Notes on a two-helix minibinder against phage endonuclease I

The target is phage endonuclease I from Campylobacterales; the sequence used here may be one domain of it. Enzymes of this family are known for cutting branched DNA.

Target sequence: MTSNKNSKGEGLRSGFEVRLTNELARRGVAYEYEAIRIPYTPKSVRHYVPDLILENGIIIEIKGRFTSADRQKHKYIKQCYPDLDIRFVFQRSTQKLSKTSQTTYAKWCETNGFKYNDGYIPLSWAKEPKNETNLIHIQHWRRQK

The binder is a minibinder of 63 residues, with two helices that face the target and a loop between them.

Starting design: MTRLQKLRRIIATLQRPIGTTEEIARDDPGQLAPALALLRDLRRHLAKVQVMAREAAEEERRQ

Structure prediction before any mutation:
Amino acid sequence: MTSNKNSKGEGLRSGFEVRLTNELARRGVAYEYEAIRIPYTPKSVRHYVPDLILENGIIIEIKGRFTSADRQKHKYIKQCYPDLDIRFVFQRSTQKLSKTSQTTYAKWCETNGFKYNDGYIPLSWAKEPKNETNLIHIQHWRRQK
Amino acid sequence: MTRLQKLRRIIATLQRPIGTTEEIARDDPGQLAPALALLRDLRRHLAKVQVMAREAAEEERRQ
């Protein structure tokens, strides 16, 4: 197993997360890693810890593989909180959902109303105005230290 | 959207997860404890946002 430490000394889950967070740090874009815990209820009580939140409240999920379980989780979260702005950054958004599917990760996001990007976190996302709705939720669901 | 409109939308959004968590608490004994804990959390969230919305409404009336 590979240790994934970024330039800020954070232990991350993948080399892709290391690269993306180092890029944010180099560009001076503030973020928090795994800072909030969002509850959701698909016939059970569950919680989701997003990979990153930006200072303006944009929530980012970083995915190399985007499984059916991941997709169902995010559908349930969107059902609970339709105004919550969660975006995906994929290593390769042209990957198909399965060996038998013609649908890509990108197409799935487009169909289901999720913003996404391929290979990097757009600087323009960090420059968007404060998402006040997200920030109010973030303040409430912040994980205790 | 104005700040007041955003706050009112959050109030509306929270109704559904509160309702589903009430159903879980009623229908699933194995999840009663986590459902009650989540209900307390969601109702606290709702109460805080309701206070914010009342304050925002008062500010709009002064302007």

Every structure and every outcome below is computed, not measured in the laboratory.

Start with how the design sits. On helix 1, R3 and K6 form salt bridges with the target's E132, and R9 forms one with the target's D83. I10 packs against T133 and I136 of the target, T13 and P17 lie on its Y81, and T20 and I24 reach its T41. In the loop, the side chain of Q31 hydrogen-bonds to the backbone of the target's V45. On helix 2, P34 and L38 cover V45, D41 hydrogen-bonds to H140, and H45 sits among I136, H137, H140 and W141, all on the target.

Each mutant below is compared with the current lead, the best design so far. At the outset that is the starting design. When two mutations come together, the comparison judges the pair.

1. The first mutant is R9Y/D41H. Of the two, the current lead and the R9Y/D41H mutant, the better predicted binder is the current lead, by a wide margin. It stays the lead. R9 on helix 1 packs on the target's D83 and pairs with its charge; D41 on helix 2 hydrogen-bonds to H140 through both backbone and side chain. The model places neither Y9 nor H41 reliably, so their new contacts can't be read. A likely factor is that tyrosine has no positive charge to offer D83.

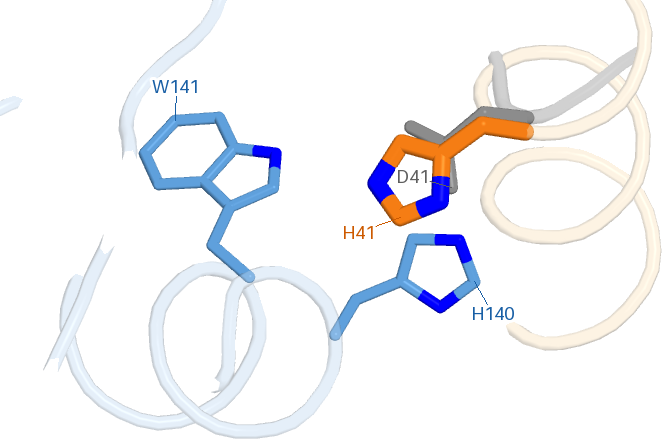
Close-up of D41H with the target's H140 and W141; the old side chain is gray, the new one orange and the target's residues blue. Only one of the repeated predictions is pictured each time, with dashes for its possible hydrogen bonds; the text follows the consensus of the predictions, so the two can differ.

2. Next comes T20V/L38D. Computed for T20V/L38D: much weaker binding to the target. The lead is unchanged. T20, on helix 1, packs on the target's T41, and L38, on helix 2, packs on P39 and V45. Neither replacement has a dependable position in the model. One plausible reason is that aspartate puts a charge where leucine meets the nonpolar side chains of P39 and V45.

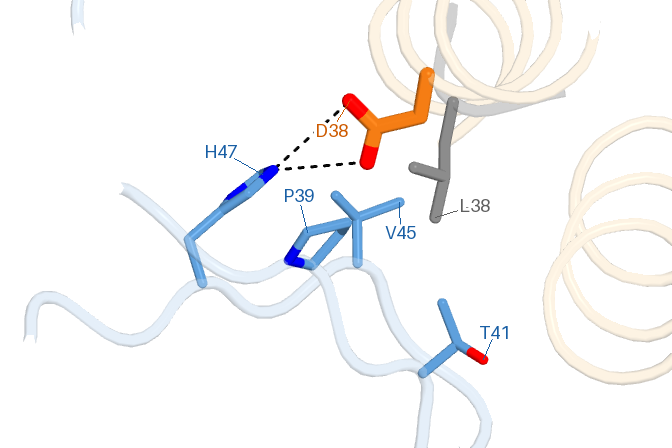
Close-up of L38D with the target's P39, T41, V45 and H47.

3. The next mutant has a single mutation, P17Q. Flag on P17Q: a possible gain in affinity, by prediction. It becomes the current lead. P17, on helix 1, only packs on the target's Y81. Q17 keeps that contact, adds packing on C80, and its side chain hydrogen-bonds to T41 and to the backbone of C80. Glutamine's polar amide probably suits this spot better because it can form hydrogen bonds that proline's side chain cannot. Elsewhere the changes are mixed: K48 now packs on H140, while H45 loses its packing on I136 and W141.

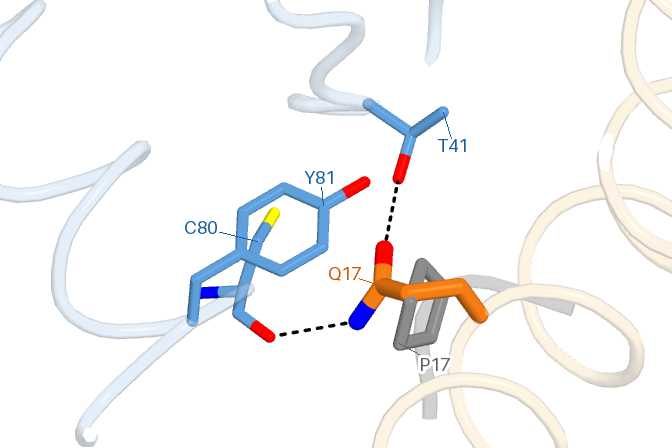
Close-up of P17Q with the target's T41, C80 and Y81.

4. Now take L7E/Q31W. The binder with L7E/Q31W is predicted to be a far weaker hit than the current lead, which therefore stays. L7, on helix 1, only grazes the target's I136. Q31, in the loop, packs on S44 and hydrogen-bonds to the backbone of V45. Neither new side chain is placed with any certainty. Tryptophan is much bulkier than glutamine and lacks its amide, which may cost the loop its hydrogen bond.

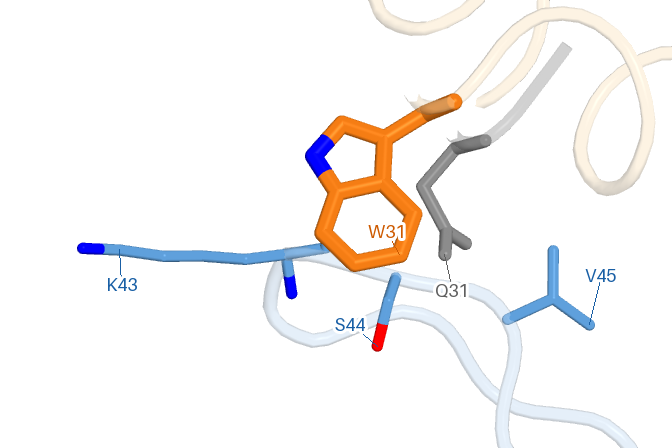
Close-up of Q31W with the target's K43, S44 and V45.

5. The next pair is K6S/Q31E. Once K6S/Q31E is introduced, the predicted interaction between this binder and the target weakens greatly. The lead stands. In the loop, E31 keeps what Q31 had: packing on the target's S44 and a hydrogen bond to the backbone of V45. On helix 1, K6 gives up its salt bridge with E132, and S6 merely brushes T133. The lost charge pairing is the clearest visible cost, though the pair doesn't show how much each mutation contributes.

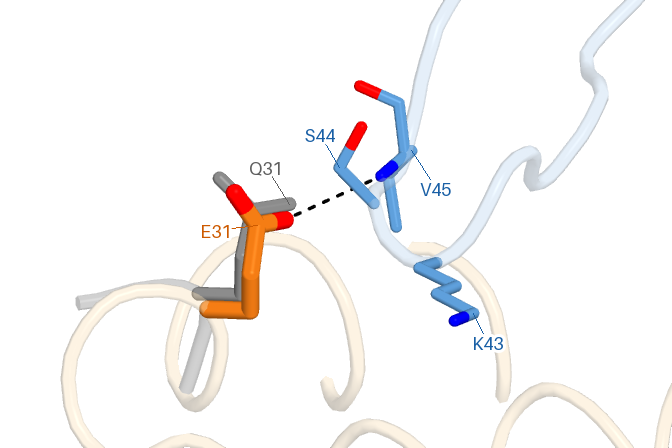
Close-up of Q31E with the target's K43, S44 and V45.

6. K6W/T21I also changes helix 1. Under K6W/T21I, the predicted affinity of this binder moves sharply downward, and the lead is kept. W6 packs on the target's D83 but has no salt bridge with E132. I21 packs on T41, which T21 hardly reached. H45 regains I136 and W141, while Q17 loses its hydrogen bond to T41. More packing doesn't rescue this mutant; a likely reason is that an uncharged ring replaces a positive charge beside acidic residues.

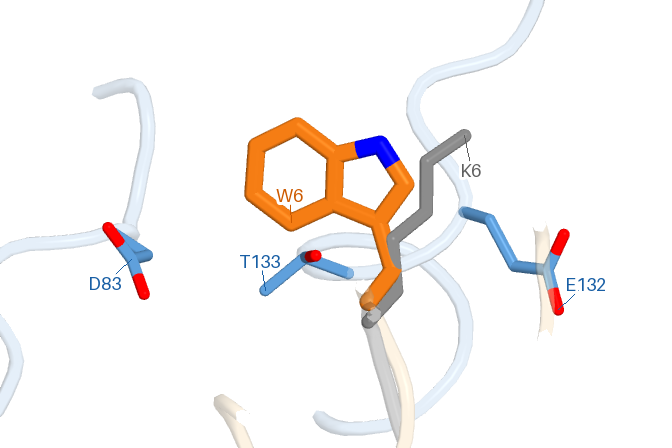
Close-up of K6W with the target's D83, E132 and T133.

7. Here T20I is tested alone. Of the two, the current lead and the T20I mutant, the better predicted binder is again the current lead, by a wide margin. It remains the lead. I20, on helix 1, touches the target's T41 as lightly as T20 does. R16 gains a hydrogen bond to the backbone of Q79, and K48 loses its packing on H140. These contacts don't explain so large a drop. Swapping a polar side chain for a greasy one beside a polar threonine may be part of it.

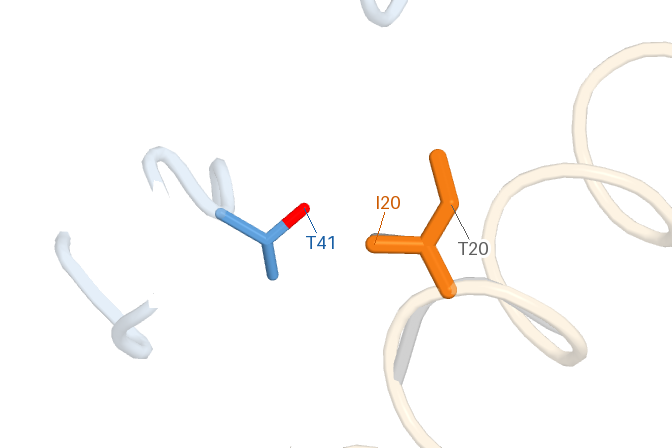
Close-up of T20I with the target's T41.

8. Q17Y returns to position 17, again as a single mutation. Computed for Q17Y: much weaker binding to the target. The lead, with Q17, is retained. Y17 still packs on the target's C80 and Y81, but both of Q17's hydrogen bonds, to T41 and to the backbone of C80, are gone. The loss suggests that the polar amide matters more here than aromatic bulk.

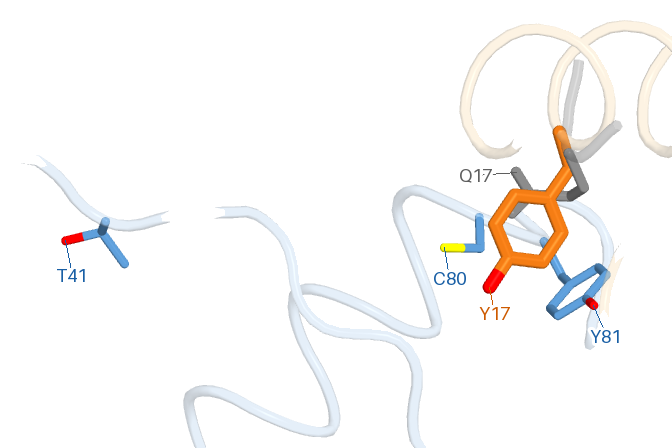
Close-up of Q17Y with the target's T41, C80 and Y81.

9. K6R/H45F changes both helices. Flag on K6R/H45F: a possible affinity gain, by prediction. This mutant becomes the current lead. R6 keeps the salt bridge with the target's E132. On helix 2, H45 packs on H140 and hydrogen-bonds to H137; F45 gives up that hydrogen bond but packs on I136, H137, H140 and W141. A nonpolar aromatic ring probably suits this largely aromatic patch. Q17 also shifts, now bonding to the backbone of P39 and to Y81. The two mutations aren't separated, so neither takes the credit alone.

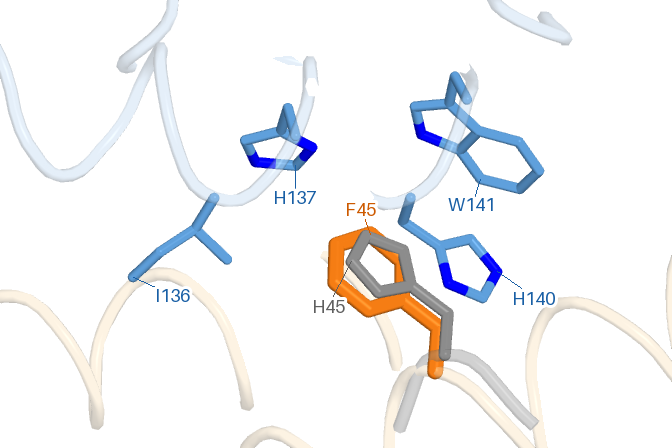
Close-up of H45F with the target's I136, H137, H140 and W141.

10. L38A/F45H follows, both on helix 2. The binder with L38A/F45H is predicted to be a far weaker hit than the current lead, which stays in place. A38 keeps V45 of the target but loses P39. H45 recovers a hydrogen bond to H137 while losing its packing on I136 and W141. Both changes shrink nonpolar contact, which is the likely problem, and R6's new contacts with E132 and T133 don't make up for it.

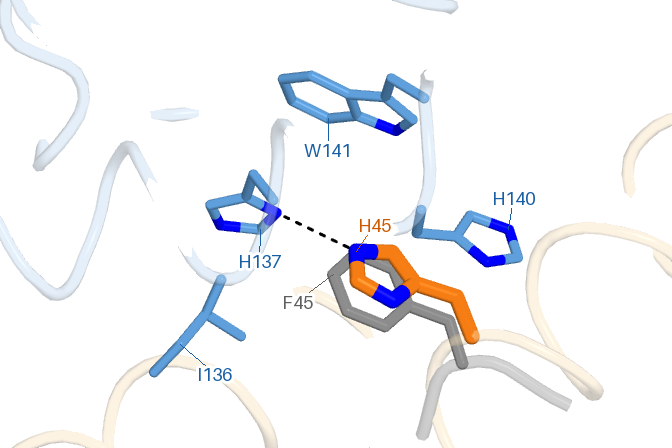
Close-up of F45H with the target's I136, H137, H140 and W141.

11. P34E/D41S also sits on helix 2. Once P34E/D41S is introduced, the predicted interaction between this binder and the target strengthens. It is the new current lead. E34 packs on the target's V45, just as P34 does. D41 packs on W141 in the previous lead; S41 instead hydrogen-bonds to H140 through both backbone and side chain. A small, neutral, polar residue seems to fit there, though the pair leaves its share of the gain open. L38 also picks up W141, and T20 a hydrogen bond to T41.

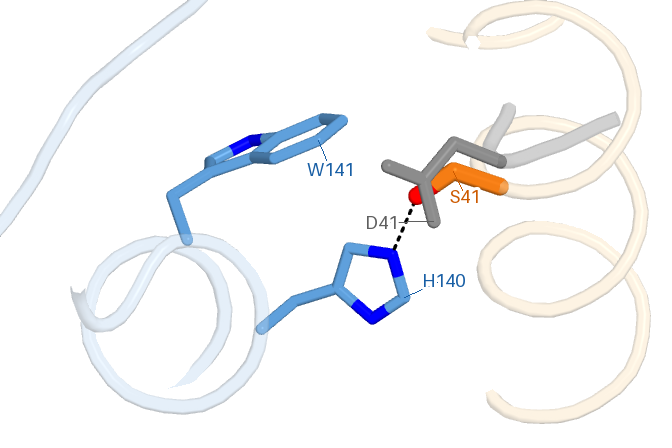
Close-up of D41S with the target's H140 and W141.

12. Next is F45L/K48H. Under F45L/K48H, the predicted affinity of this binder moves sharply downward, so the lead holds. L45 keeps H140 and W141 of the target but loses I136 and H137. K48 hydrogen-bonds to H140, whereas H48 makes no lasting contact. Q17 loses its bonds to Y81 and the backbone of P39. Leucine is nonpolar but has no ring, so it probably fills the patch less well than phenylalanine.

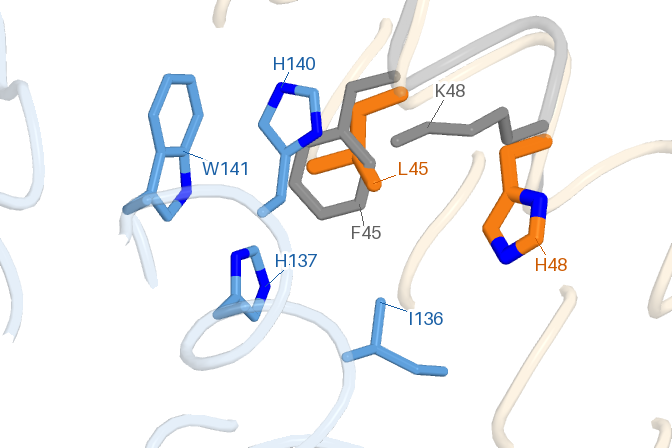
Close-up of F45L and K48H with the target's I136, H137, H140 and W141.

13. R9Y comes back, now as R9Y/E34R. Of the two, the current lead and the R9Y/E34R mutant, the better predicted binder is the current lead, by a wide margin. The lead is unchanged. This time Y9 is well placed: it packs on the target's P82 and D83, but the salt bridge with D83 is gone. R34 barely meets V45, where E34 packs properly. Losing the charge pairing at D83 is the likeliest cost, with R34's share unknown.

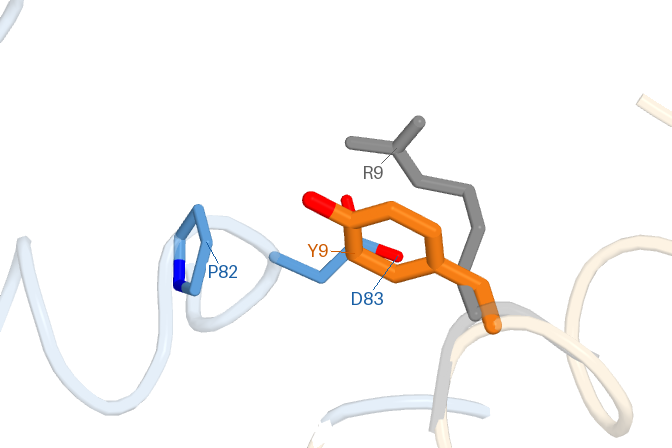
Close-up of R9Y with the target's P82 and D83.

14. R6W/K48A touches both helices. Computed for R6W/K48A: much weaker binding to the target. The lead stays. In this lead R6 only skims the target's T133, and W6 packs on it. A48 can't replace K48's hydrogen bond to H140, since alanine has no polar group in its side chain. R3 stops packing on E132, and Q17 and T20 each lose a hydrogen bond. Extra packing at position 6 again comes with a poor result.

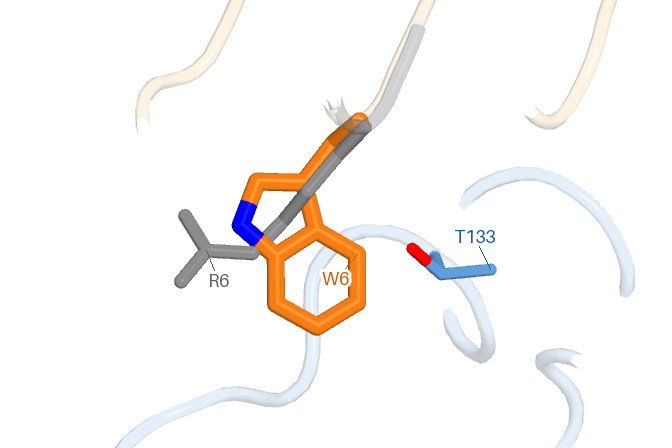
Close-up of R6W with the target's T133.

15. Then R3S/L38Y. Flag on R3S/L38Y: a possible large loss of affinity, by prediction. The lead is kept. Y38 looks busy: it packs on P39, T41, V45 and W141 of the target and hydrogen-bonds to Y81 and to the backbone of P39. S3, however, makes no steady contact, so R3's salt bridge with E132 disappears. That missing charge may outweigh the gains, but the pair can't prove it.

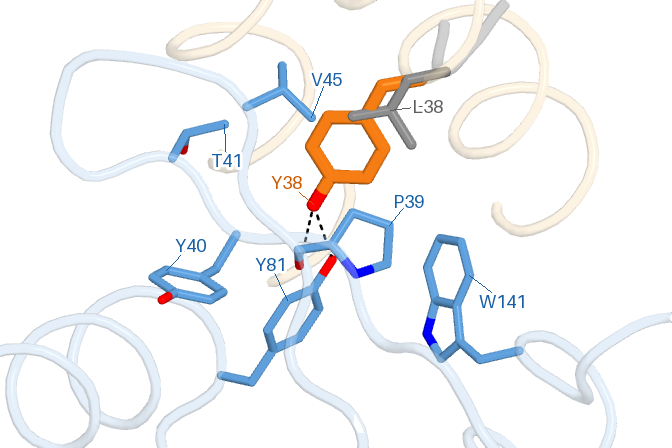
Close-up of L38Y with the target's P39, Y40, T41, V45, Y81 and W141.

16. R16V/E34Y is next. The binder with R16V/E34Y is predicted to be a weaker hit than the current lead, which remains. R16, on helix 1, hardly touches the target's P82, and V16 touches nothing steadily. On helix 2, Y34 only skims V45. The larger side chain brings no better packing, which may be why it doesn't help.

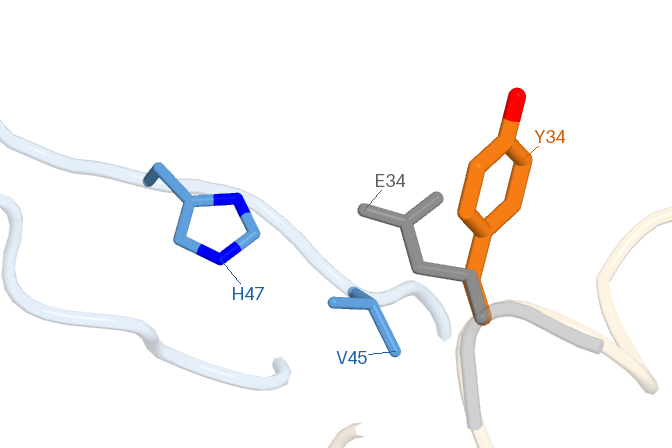
Close-up of E34Y with the target's V45 and H47.

17. T21V/K48A follows. Once T21V/K48A is introduced, the predicted interaction between this binder and the target weakens. The lead stands. V21 touches the target's T41 as faintly as T21 does. A48 again gives up the hydrogen bond to H140, a likely part of the cost. T20 also loses its bond to T41, and I24 its packing on V45.

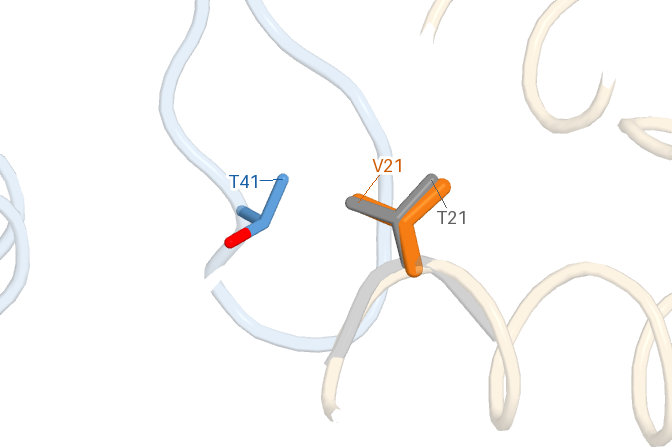
Close-up of T21V with the target's T41.

18. Last is Q17D/R44E. Under Q17D/R44E, the predicted affinity of this binder moves sharply downward, and the lead is retained. D17 keeps a hydrogen bond to the target's Y81 but loses the one to the backbone of P39, along with its packing on Y81. R44 has no steady contact, and E44 only grazes H140. Aspartate is shorter than glutamine and charged, which probably makes it a poor substitute.

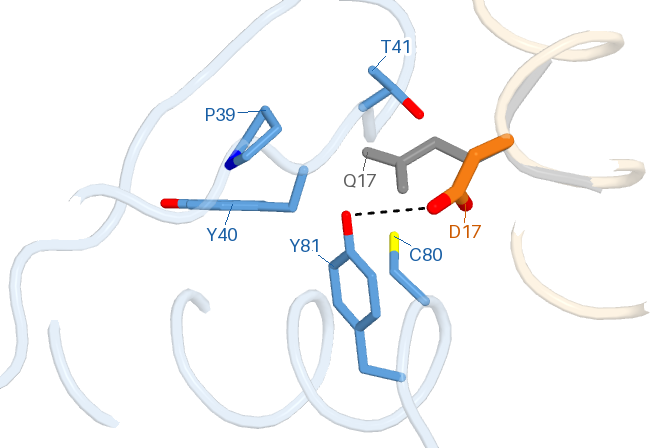
Close-up of Q17D with the target's P39, Y40, T41, C80 and Y81.

The best design overall is therefore the P34E/D41S mutant, which carries P17Q, K6R, H45F, P34E and D41S together. It is predicted to bind far better than the starting design.

Final design: MTRLQRLRRIIATLQRQIGTTEEIARDDPGQLAEALALLRSLRRFLAKVQVMAREAAEEERRQ

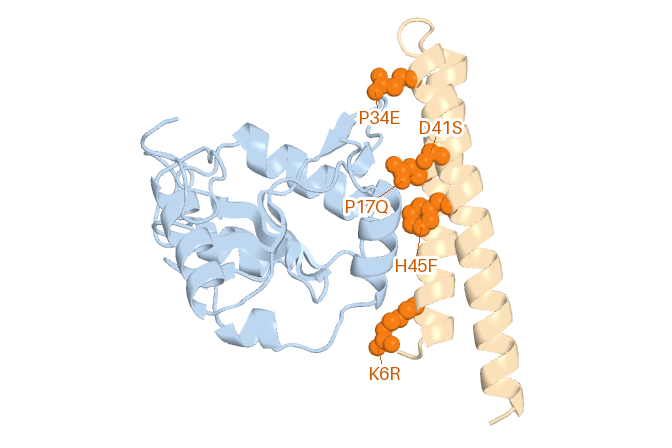
The whole final complex, target pale blue and binder pale orange, with the side chains that differ from the start as orange spheres.

What does this target want from a binder? The predictions favor positive charge at the start of helix 1: R3 facing E132 and R9 facing D83. Position 6 does best as lysine or arginine; serine and tryptophan both appear in much weaker mutants, always with a partner mutation. Position 17 is the clearest lesson, because two single mutations test it: glutamine beats both proline and tyrosine. At position 20, keep threonine; isoleucine alone is predicted to be costly.

In the loop, keep Q31, though glutamate's own contacts look sound and its cost is unproven. On helix 2, the predictions favor leucine at 38, a small polar serine at 41, phenylalanine at 45 against I136, H137, H140 and W141, and lysine at 48 to reach H140. Glutamate at 34 belongs to the best design, but its contacts don't show why.

Avoid trading helix 1's charges for aromatic rings, and avoid breaking up the nonpolar patch around F45. Above all, don't just count contacts: W6 and Y38 both gain packing in mutants predicted to bind much more weakly.